# Minibinder variants against a DUF6673 domain-containing protein

The starting design is a 63-residue minibinder that rests two helices against a mostly helical site on a DUF6673 domain-containing protein.

Target sequence: MKEKESEPMSRWKFNNFETDIDFTDADFMEKFEDCYEKMVAKSKKVPKVGKVSEITRAQCKVFNDFYDRLFGDGTSEKMFLGKNSMDMRVKAANSLFDLRNSEQSRYNSMVNKYTPNRKARRGANKNR

Starting design: QSIAEQNATKAIAEYHIKQDKKSIAETRKAIQKADGEKQQKLAEDFVEYVADFLEYRDVLMKL

The binder's second helix supplies most of the interface, running from target Val52 and the Lys48 loop, past target Phe63 and Met86, to target Tyr36 and Phe32. The first helix touches target Val90 and Asn94.

All structures and binding outcomes here are computed predictions, not measurements. Each variant is compared with the parent sequence, meaning the best design so far. Residues belong to the binder unless marked as the target's.

## 1. Val47→Gln

By the model's reckoning, the Val47→Gln variant binds more weakly than the parent sequence. Val47, on the second helix, lies against target Val46, Lys48 and Gln59. A longer, polar side chain may suit that spot poorly, but the variant cannot be placed reliably enough to tell. Valine stays.

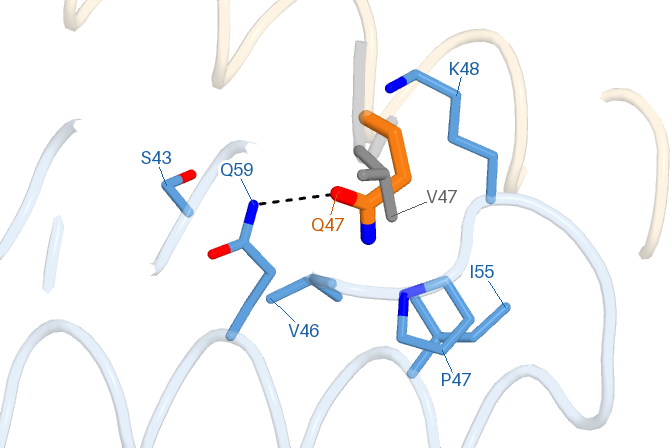
Val47→Gln near target Val46, Lys48 and Gln59, with the old side chain gray, the new one orange and target residues blue. Each close-up shows one of several predicted models, with close polar atoms joined by dashes; the discussion ignores those that don't recur across predictions.

## 2. Arg28→Glu

Arg28→Glu is flagged for a large predicted affinity gain. Arg28, on the first helix, has no steady partner. Glutamate nestles against target Ser85 and Met86 and hydrogen-bonds to the backbone of target Met86 and Asp87. Exposed backbone amides at the start of a helix welcome a carboxylate, which probably explains the gain. Lys21 and Phe53 also reach target Val90. Glu28 is carried forward.

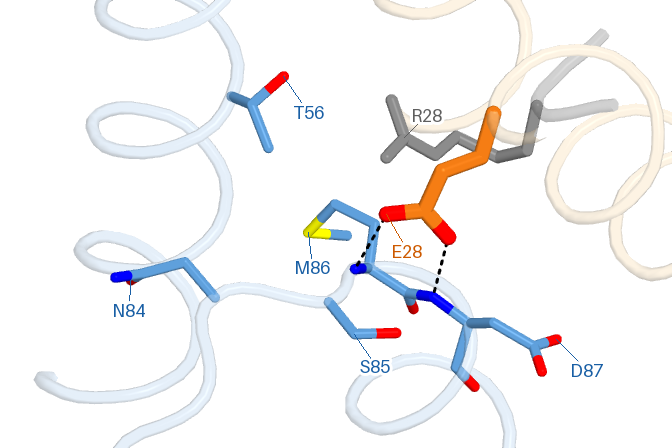
Arg28→Glu beside target Ser85, Met86 and Asp87.

## 3. Val47→Ala

The computed effect of Val47→Ala on binding is strongly unfavorable. Alanine gives up target Val46 and Lys48 and only grazes target Gln59. Glu44 and Glu48 also lose their hold on target Lys48, and new packing elsewhere does not compensate. Valine's compact nonpolar bulk appears to support this loop, and it is kept.

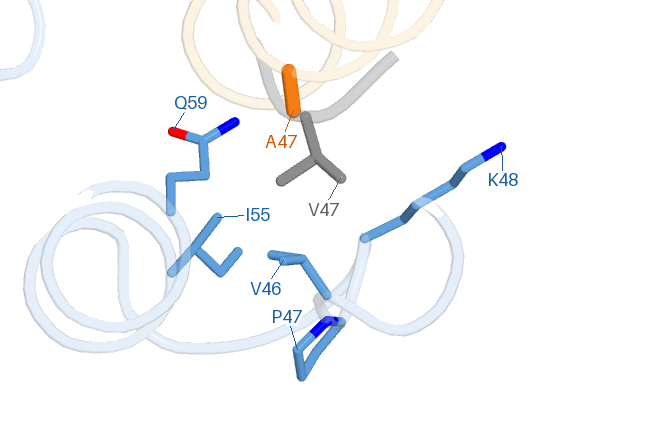
Val47→Ala near target Val46, Lys48 and Gln59.

## 4. Ile31→Glu and Leu54→Tyr

Modeling suggests that Ile31→Glu with Leu54→Tyr greatly loosens binding. In the parent sequence, Ile31 meets target Val52, and Leu54 sits among target Tyr36, Met39 and Phe63. Both mutations bring polar groups to nonpolar contacts, but no dependable pose emerges and neither can be blamed individually. The pair is dropped.

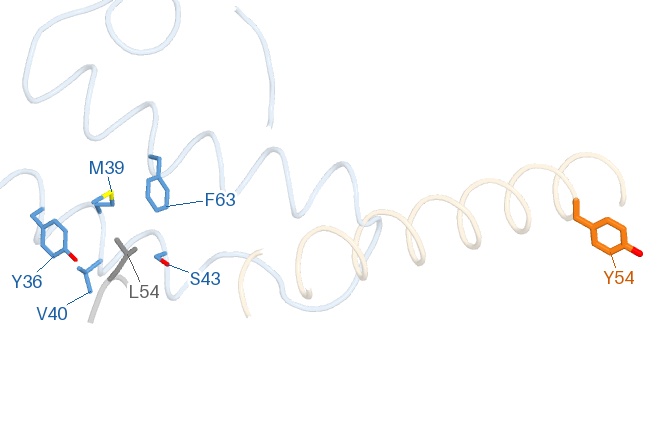
Leu54→Tyr laid onto the parent's pose, near target Tyr36, Met39 and Phe63.

## 5. Glu44→Lys and Ala51→Glu

For binding to the target, Glu44→Lys with Ala51→Glu is predicted to be beneficial. Ala51 only brushes target Ser43, whereas Glu51 forms a salt bridge with target Lys48. Position 44 leans on that same lysine before and after. The new charge pair is a plausible cause, though neither mutation is tested alone. Both are carried forward.

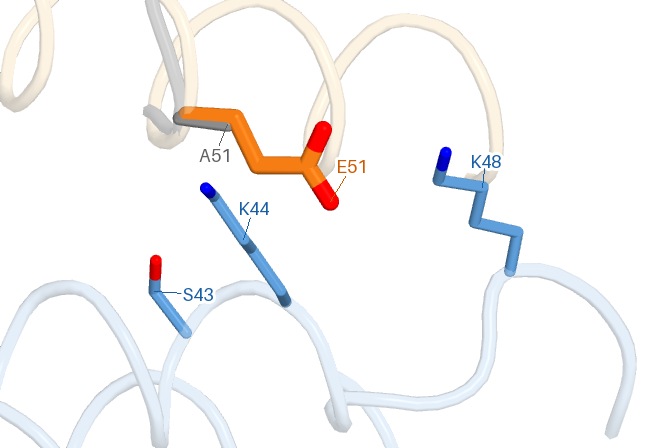
Ala51→Glu near target Ser43, Lys44 and Lys48.

## 6. Lys21→Thr

Placed in the parent sequence, Lys21→Thr seems favorable to modeled binding. Threonine keeps the contact with target Val90 and adds a hydrogen bond to target Asn94. Ala25 now meets target Asp87, and Glu28 hydrogen-bonds to target Ser85, so a shorter side chain may let the first helix settle closer. Thr21 is carried forward.

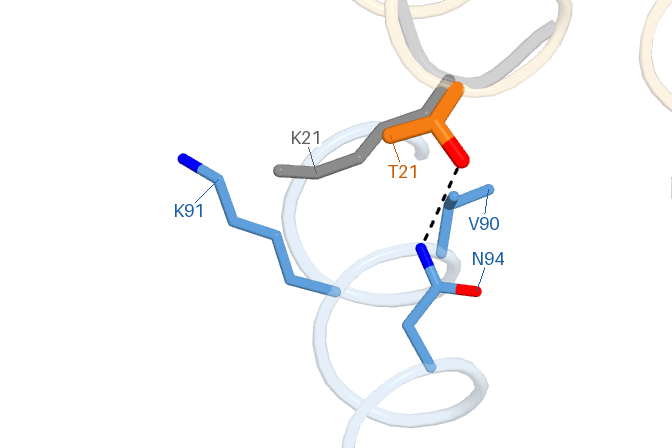
Lys21→Thr near target Val90, Lys91 and Asn94.

## 7. Thr21→Ala

The model rates the Thr21→Ala variant about as good a binder as the parent sequence. Alanine loses the hydrogen bond and only skims target Val90 and Asn94. Threonine's advantage over lysine may therefore owe more to its size or lack of charge than to that bond. Thr21 stays.

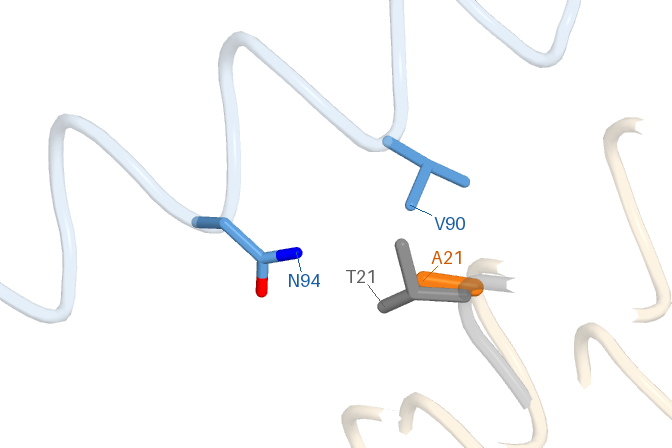
Thr21→Ala facing target Val90 and Asn94.

## 8. Gln40→Arg and Leu54→Phe

Gln40→Arg with Leu54→Phe registers little change in predicted affinity. Arginine loses glutamine's hydrogen bond to the backbone of target Gly50. Phenylalanine keeps leucine's packing partners and adds target Val40 and Ser43, but lacks the backbone hydrogen bond to target Tyr36. Elsewhere, Ala43 gains packing while contacts with target Val46 and Lys48 are lost. Gains and losses may cancel, and neither mutation is kept.

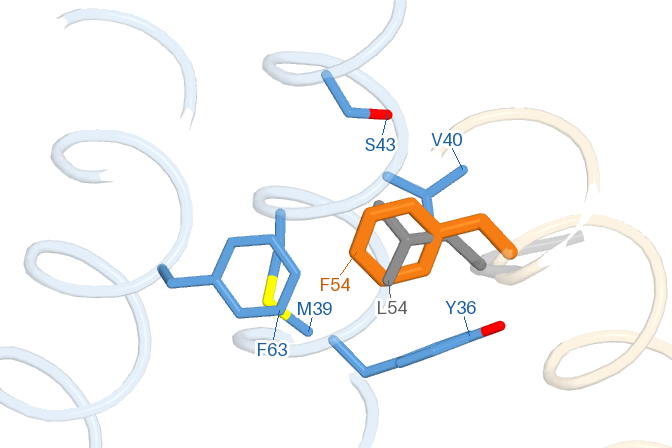
Leu54→Phe among target Tyr36, Met39, Val40, Ser43 and Phe63.

## 9. Thr21→Ser

The computed effect of Thr21→Ser on binding is essentially null. Serine retains the hydrogen bond to target Asn94 but, lacking threonine's methyl group, loses the packing against target Val90. Taken with alanine, this suggests that several small residues serve here. Thr21 stays.

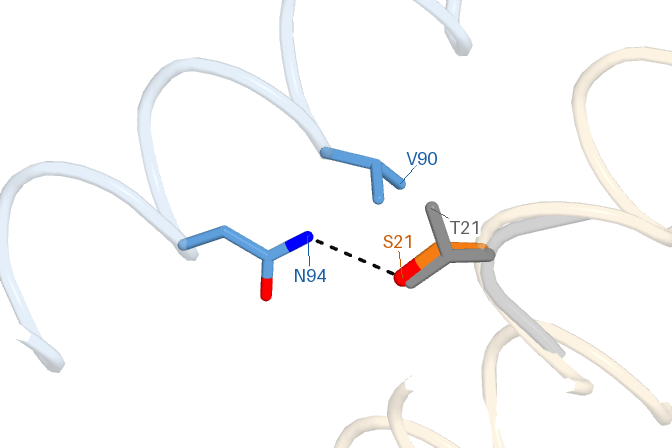
Thr21→Ser facing target Val90 and Asn94.

## 10. Ile24→Leu and Leu54→Ile

The modeled complex suggests that Ile24→Leu with Leu54→Ile loosens binding sharply. Ile24 rests on target Met86 and Val90, while leucine scarcely reaches the latter. Ala25 loses target Asp87, and Glu28 loses target Ser85. Ile54 keeps leucine's partners and adds target Val40. The losses hint that altered branching unseats the first helix, but the two effects cannot be separated. Both mutations are dropped.

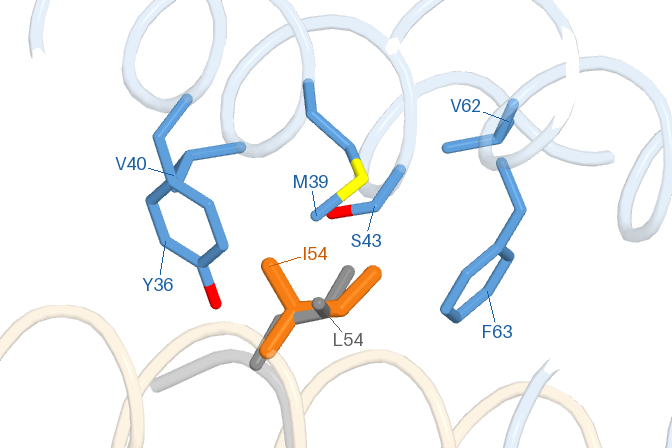
Leu54→Ile among target Tyr36, Met39, Val40 and Phe63.

## 11. Leu54→Arg

Leu54→Arg is predicted to be highly detrimental to binding. The variant has no trustworthy pose, so its contacts are unknown. The likely cost is placing a charge in the hydrophobic patch of target Tyr36, Met39 and Phe63 that leucine covers. Leu54 stays.

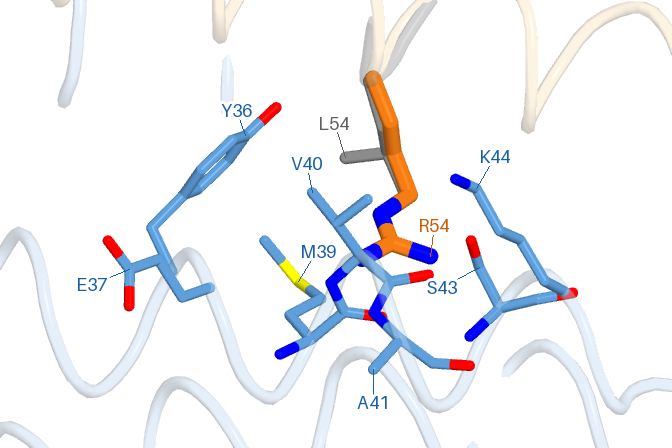
Leu54→Arg laid onto the parent's pose, near target Tyr36, Met39 and Val40.

## 12. Lys44→Tyr and Val50→Phe

Together, Lys44→Tyr and Val50→Phe seem unfavorable to modeled binding. Tyrosine lies against target Lys48, as lysine does. Phe50 keeps valine's contacts with target Gln59, Phe63 and Met86 and adds target Ser43 and Val62. These contacts do not explain the decline, although the ring may crowd the site. Neither mutation is kept.

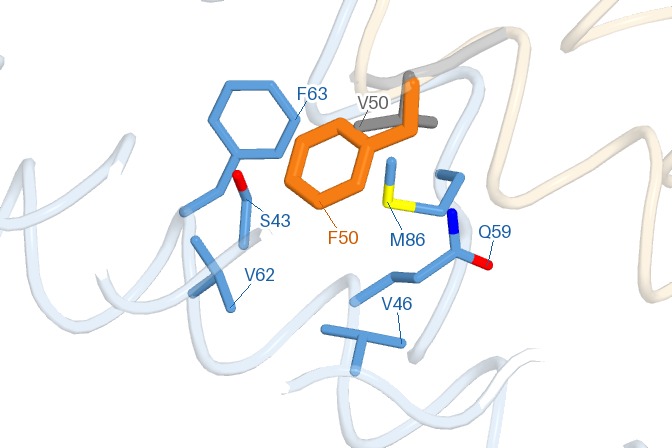
Val50→Phe among target Gln59, Val62, Phe63 and Met86.

## 13. Val50→Trp and Phe53→Gln

By the model's reckoning, the variant with Val50→Trp and Phe53→Gln is a far weaker binder. Tryptophan adds a hydrogen bond to target Ser43 and reaches target Val90, but glutamine forfeits most of Phe53's packing against target Val90, Ala93 and Asn94. Salt bridges from Glu48 to target Lys48 and from Arg57 to target Asp98 also disappear. Excess bulk, lost aromatic packing or both could be responsible. The pair is dropped.

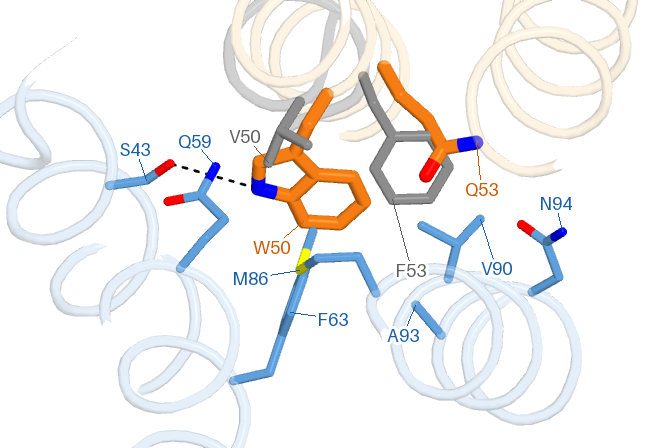
Val50→Trp and Phe53→Gln near target Ser43, Phe63, Val90 and Asn94.

## 14. Ile3→Val

Ile3→Val registers no clear change in predicted affinity. Ile3, near the binder's N-terminus, touches target Arg122, and the shorter valine finds no lasting partner. That contact appears to contribute little. Ile3 stays.

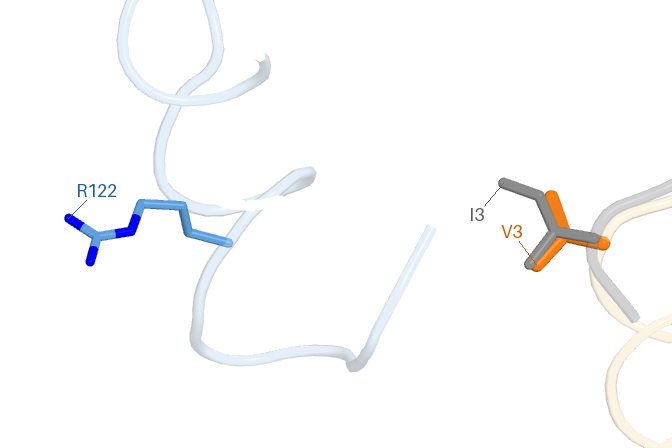
Ile3→Val near target Arg122.

## 15. Leu54→Arg and Leu60→Ser

The computed effect of Leu54→Arg with Leu60→Ser on binding is strongly unfavorable. Leu60 only grazes target Asn101 in the parent sequence, and the variant cannot be positioned with confidence. Arg54 alone already causes a large predicted loss, so serine's own effect is unknown. Both leucines stay.

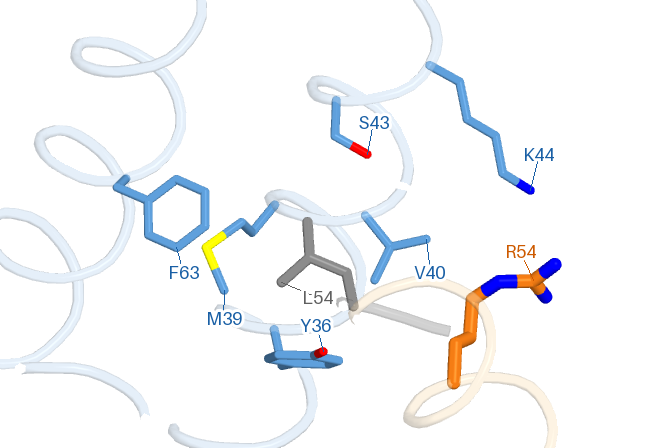
Leu54→Arg laid onto the parent's pose, near target Tyr36, Met39 and Phe63.

## 16. Ala43→Leu

The modeled complex suggests that Ala43→Leu leaves binding about the same. Leucine turns alanine's glancing contacts with target Val52 and Ile55 into fuller packing. Phe46 gains target Gln59, while Arg57 loses packing against target Asn94. There seems to be room for a larger residue but no net reward, so Ala43 stays.

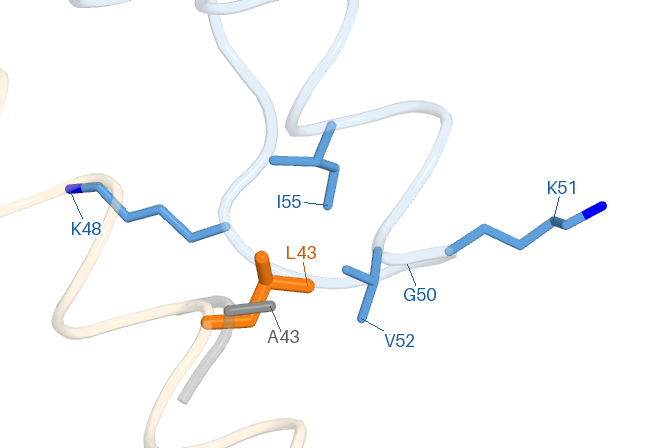
Ala43→Leu near target Lys48, Val52 and Ile55.

## 17. Ile3→Glu

For binding to the target, Ile3→Glu is predicted to be neutral. Glutamate could in principle pair with target Arg122, isoleucine's partner, but it forms no persistent contact. This position again looks peripheral, and Ile3 stays.

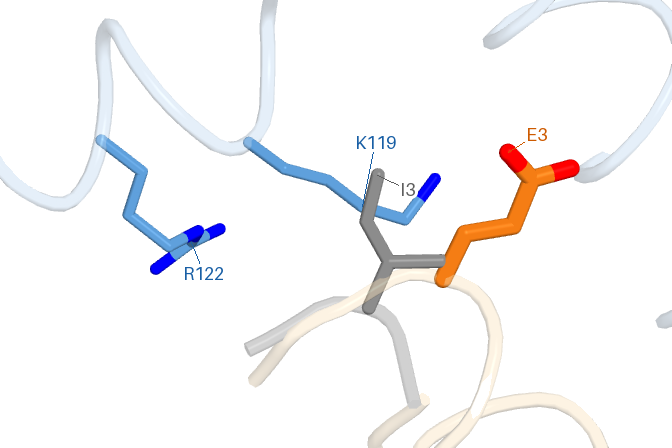
Ile3→Glu near target Lys119 and Arg122.

## 18. Asp58→Glu

In the parent sequence, Asp58→Glu seems inconsequential for modeled binding. Either acid lies against target Tyr36. The longer one approaches the like charge of target Glu37, while Met61 picks up target Glu33. These changes may be minor or offsetting. Asp58 stays.

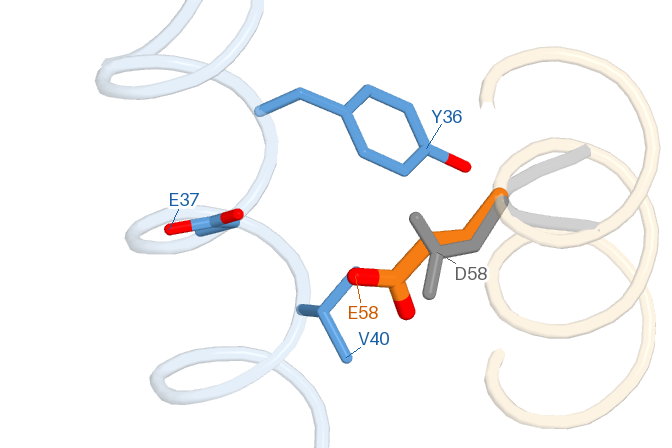
Asp58→Glu near target Tyr36, Glu37 and Val40.

## 19. Phe46→Tyr

The model rates the Phe46→Tyr variant about as good a binder as the parent sequence. Both rings rest on target Met86, and the hydroxyl gains no hydrogen bond. Glu28 comes near the like charge of target Asp87 without an evident net cost. Phe46 stays.

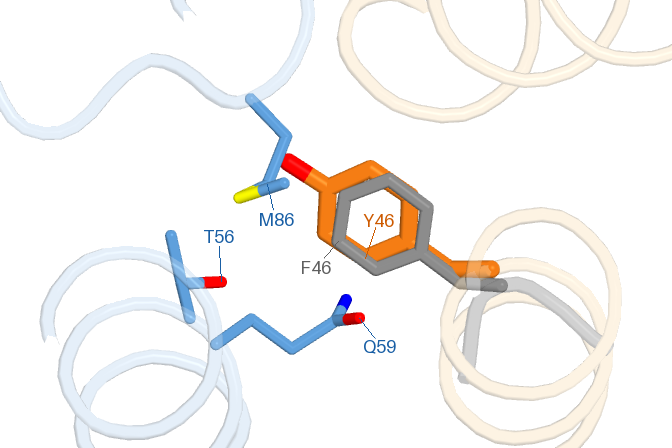
Phe46→Tyr near target Thr56, Gln59 and Met86.

## The best design and what the target favors

The best design of the series carries Lys21→Thr, Arg28→Glu, Glu44→Lys and Ala51→Glu. It is predicted to bind far better than the start, with a confidently modeled interface.

Final design: QSIAEQNATKAIAEYHIKQDTKSIAETEKAIQKADGEKQQKLAKDFVEYVEDFLEYRDVLMKL

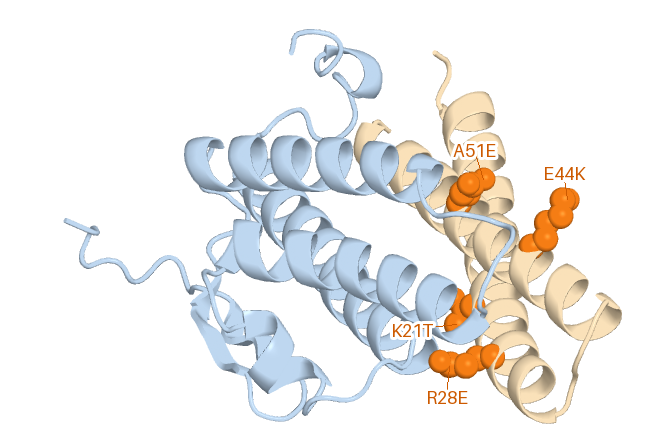
The final complex, with the target pale blue, the binder pale orange and side chains that differ from the start as orange spheres.

On the first helix, the predictions most strongly favor glutamate at position 28, accepting hydrogen bonds from the backbone of target Met86 and Asp87. They also favor a small, uncharged residue at 21, opposite target Val90 and Asn94.

On the second helix, they favor valine at 47, against the target's Lys48 loop, and a hydrophobic residue such as leucine at 54, against target Tyr36, Met39 and Phe63. Lys44 and Glu51 are favored as a pair, with Glu48 and Glu51 both bridging to target Lys48. Keeping the nonpolar Ile24, Ile31, Val50 and Phe53 looks prudent, although that evidence comes only from paired mutations. Positions 3, 43, 46 and 58 tolerate the replacements tried without benefit.

The predictions disfavor shrinking Val47 or making it polar, placing arginine at 54 and, less certainly, putting a large aromatic ring at 50. Added contacts alone do not reliably improve predicted binding, so side chains are best matched to the local shape and polarity.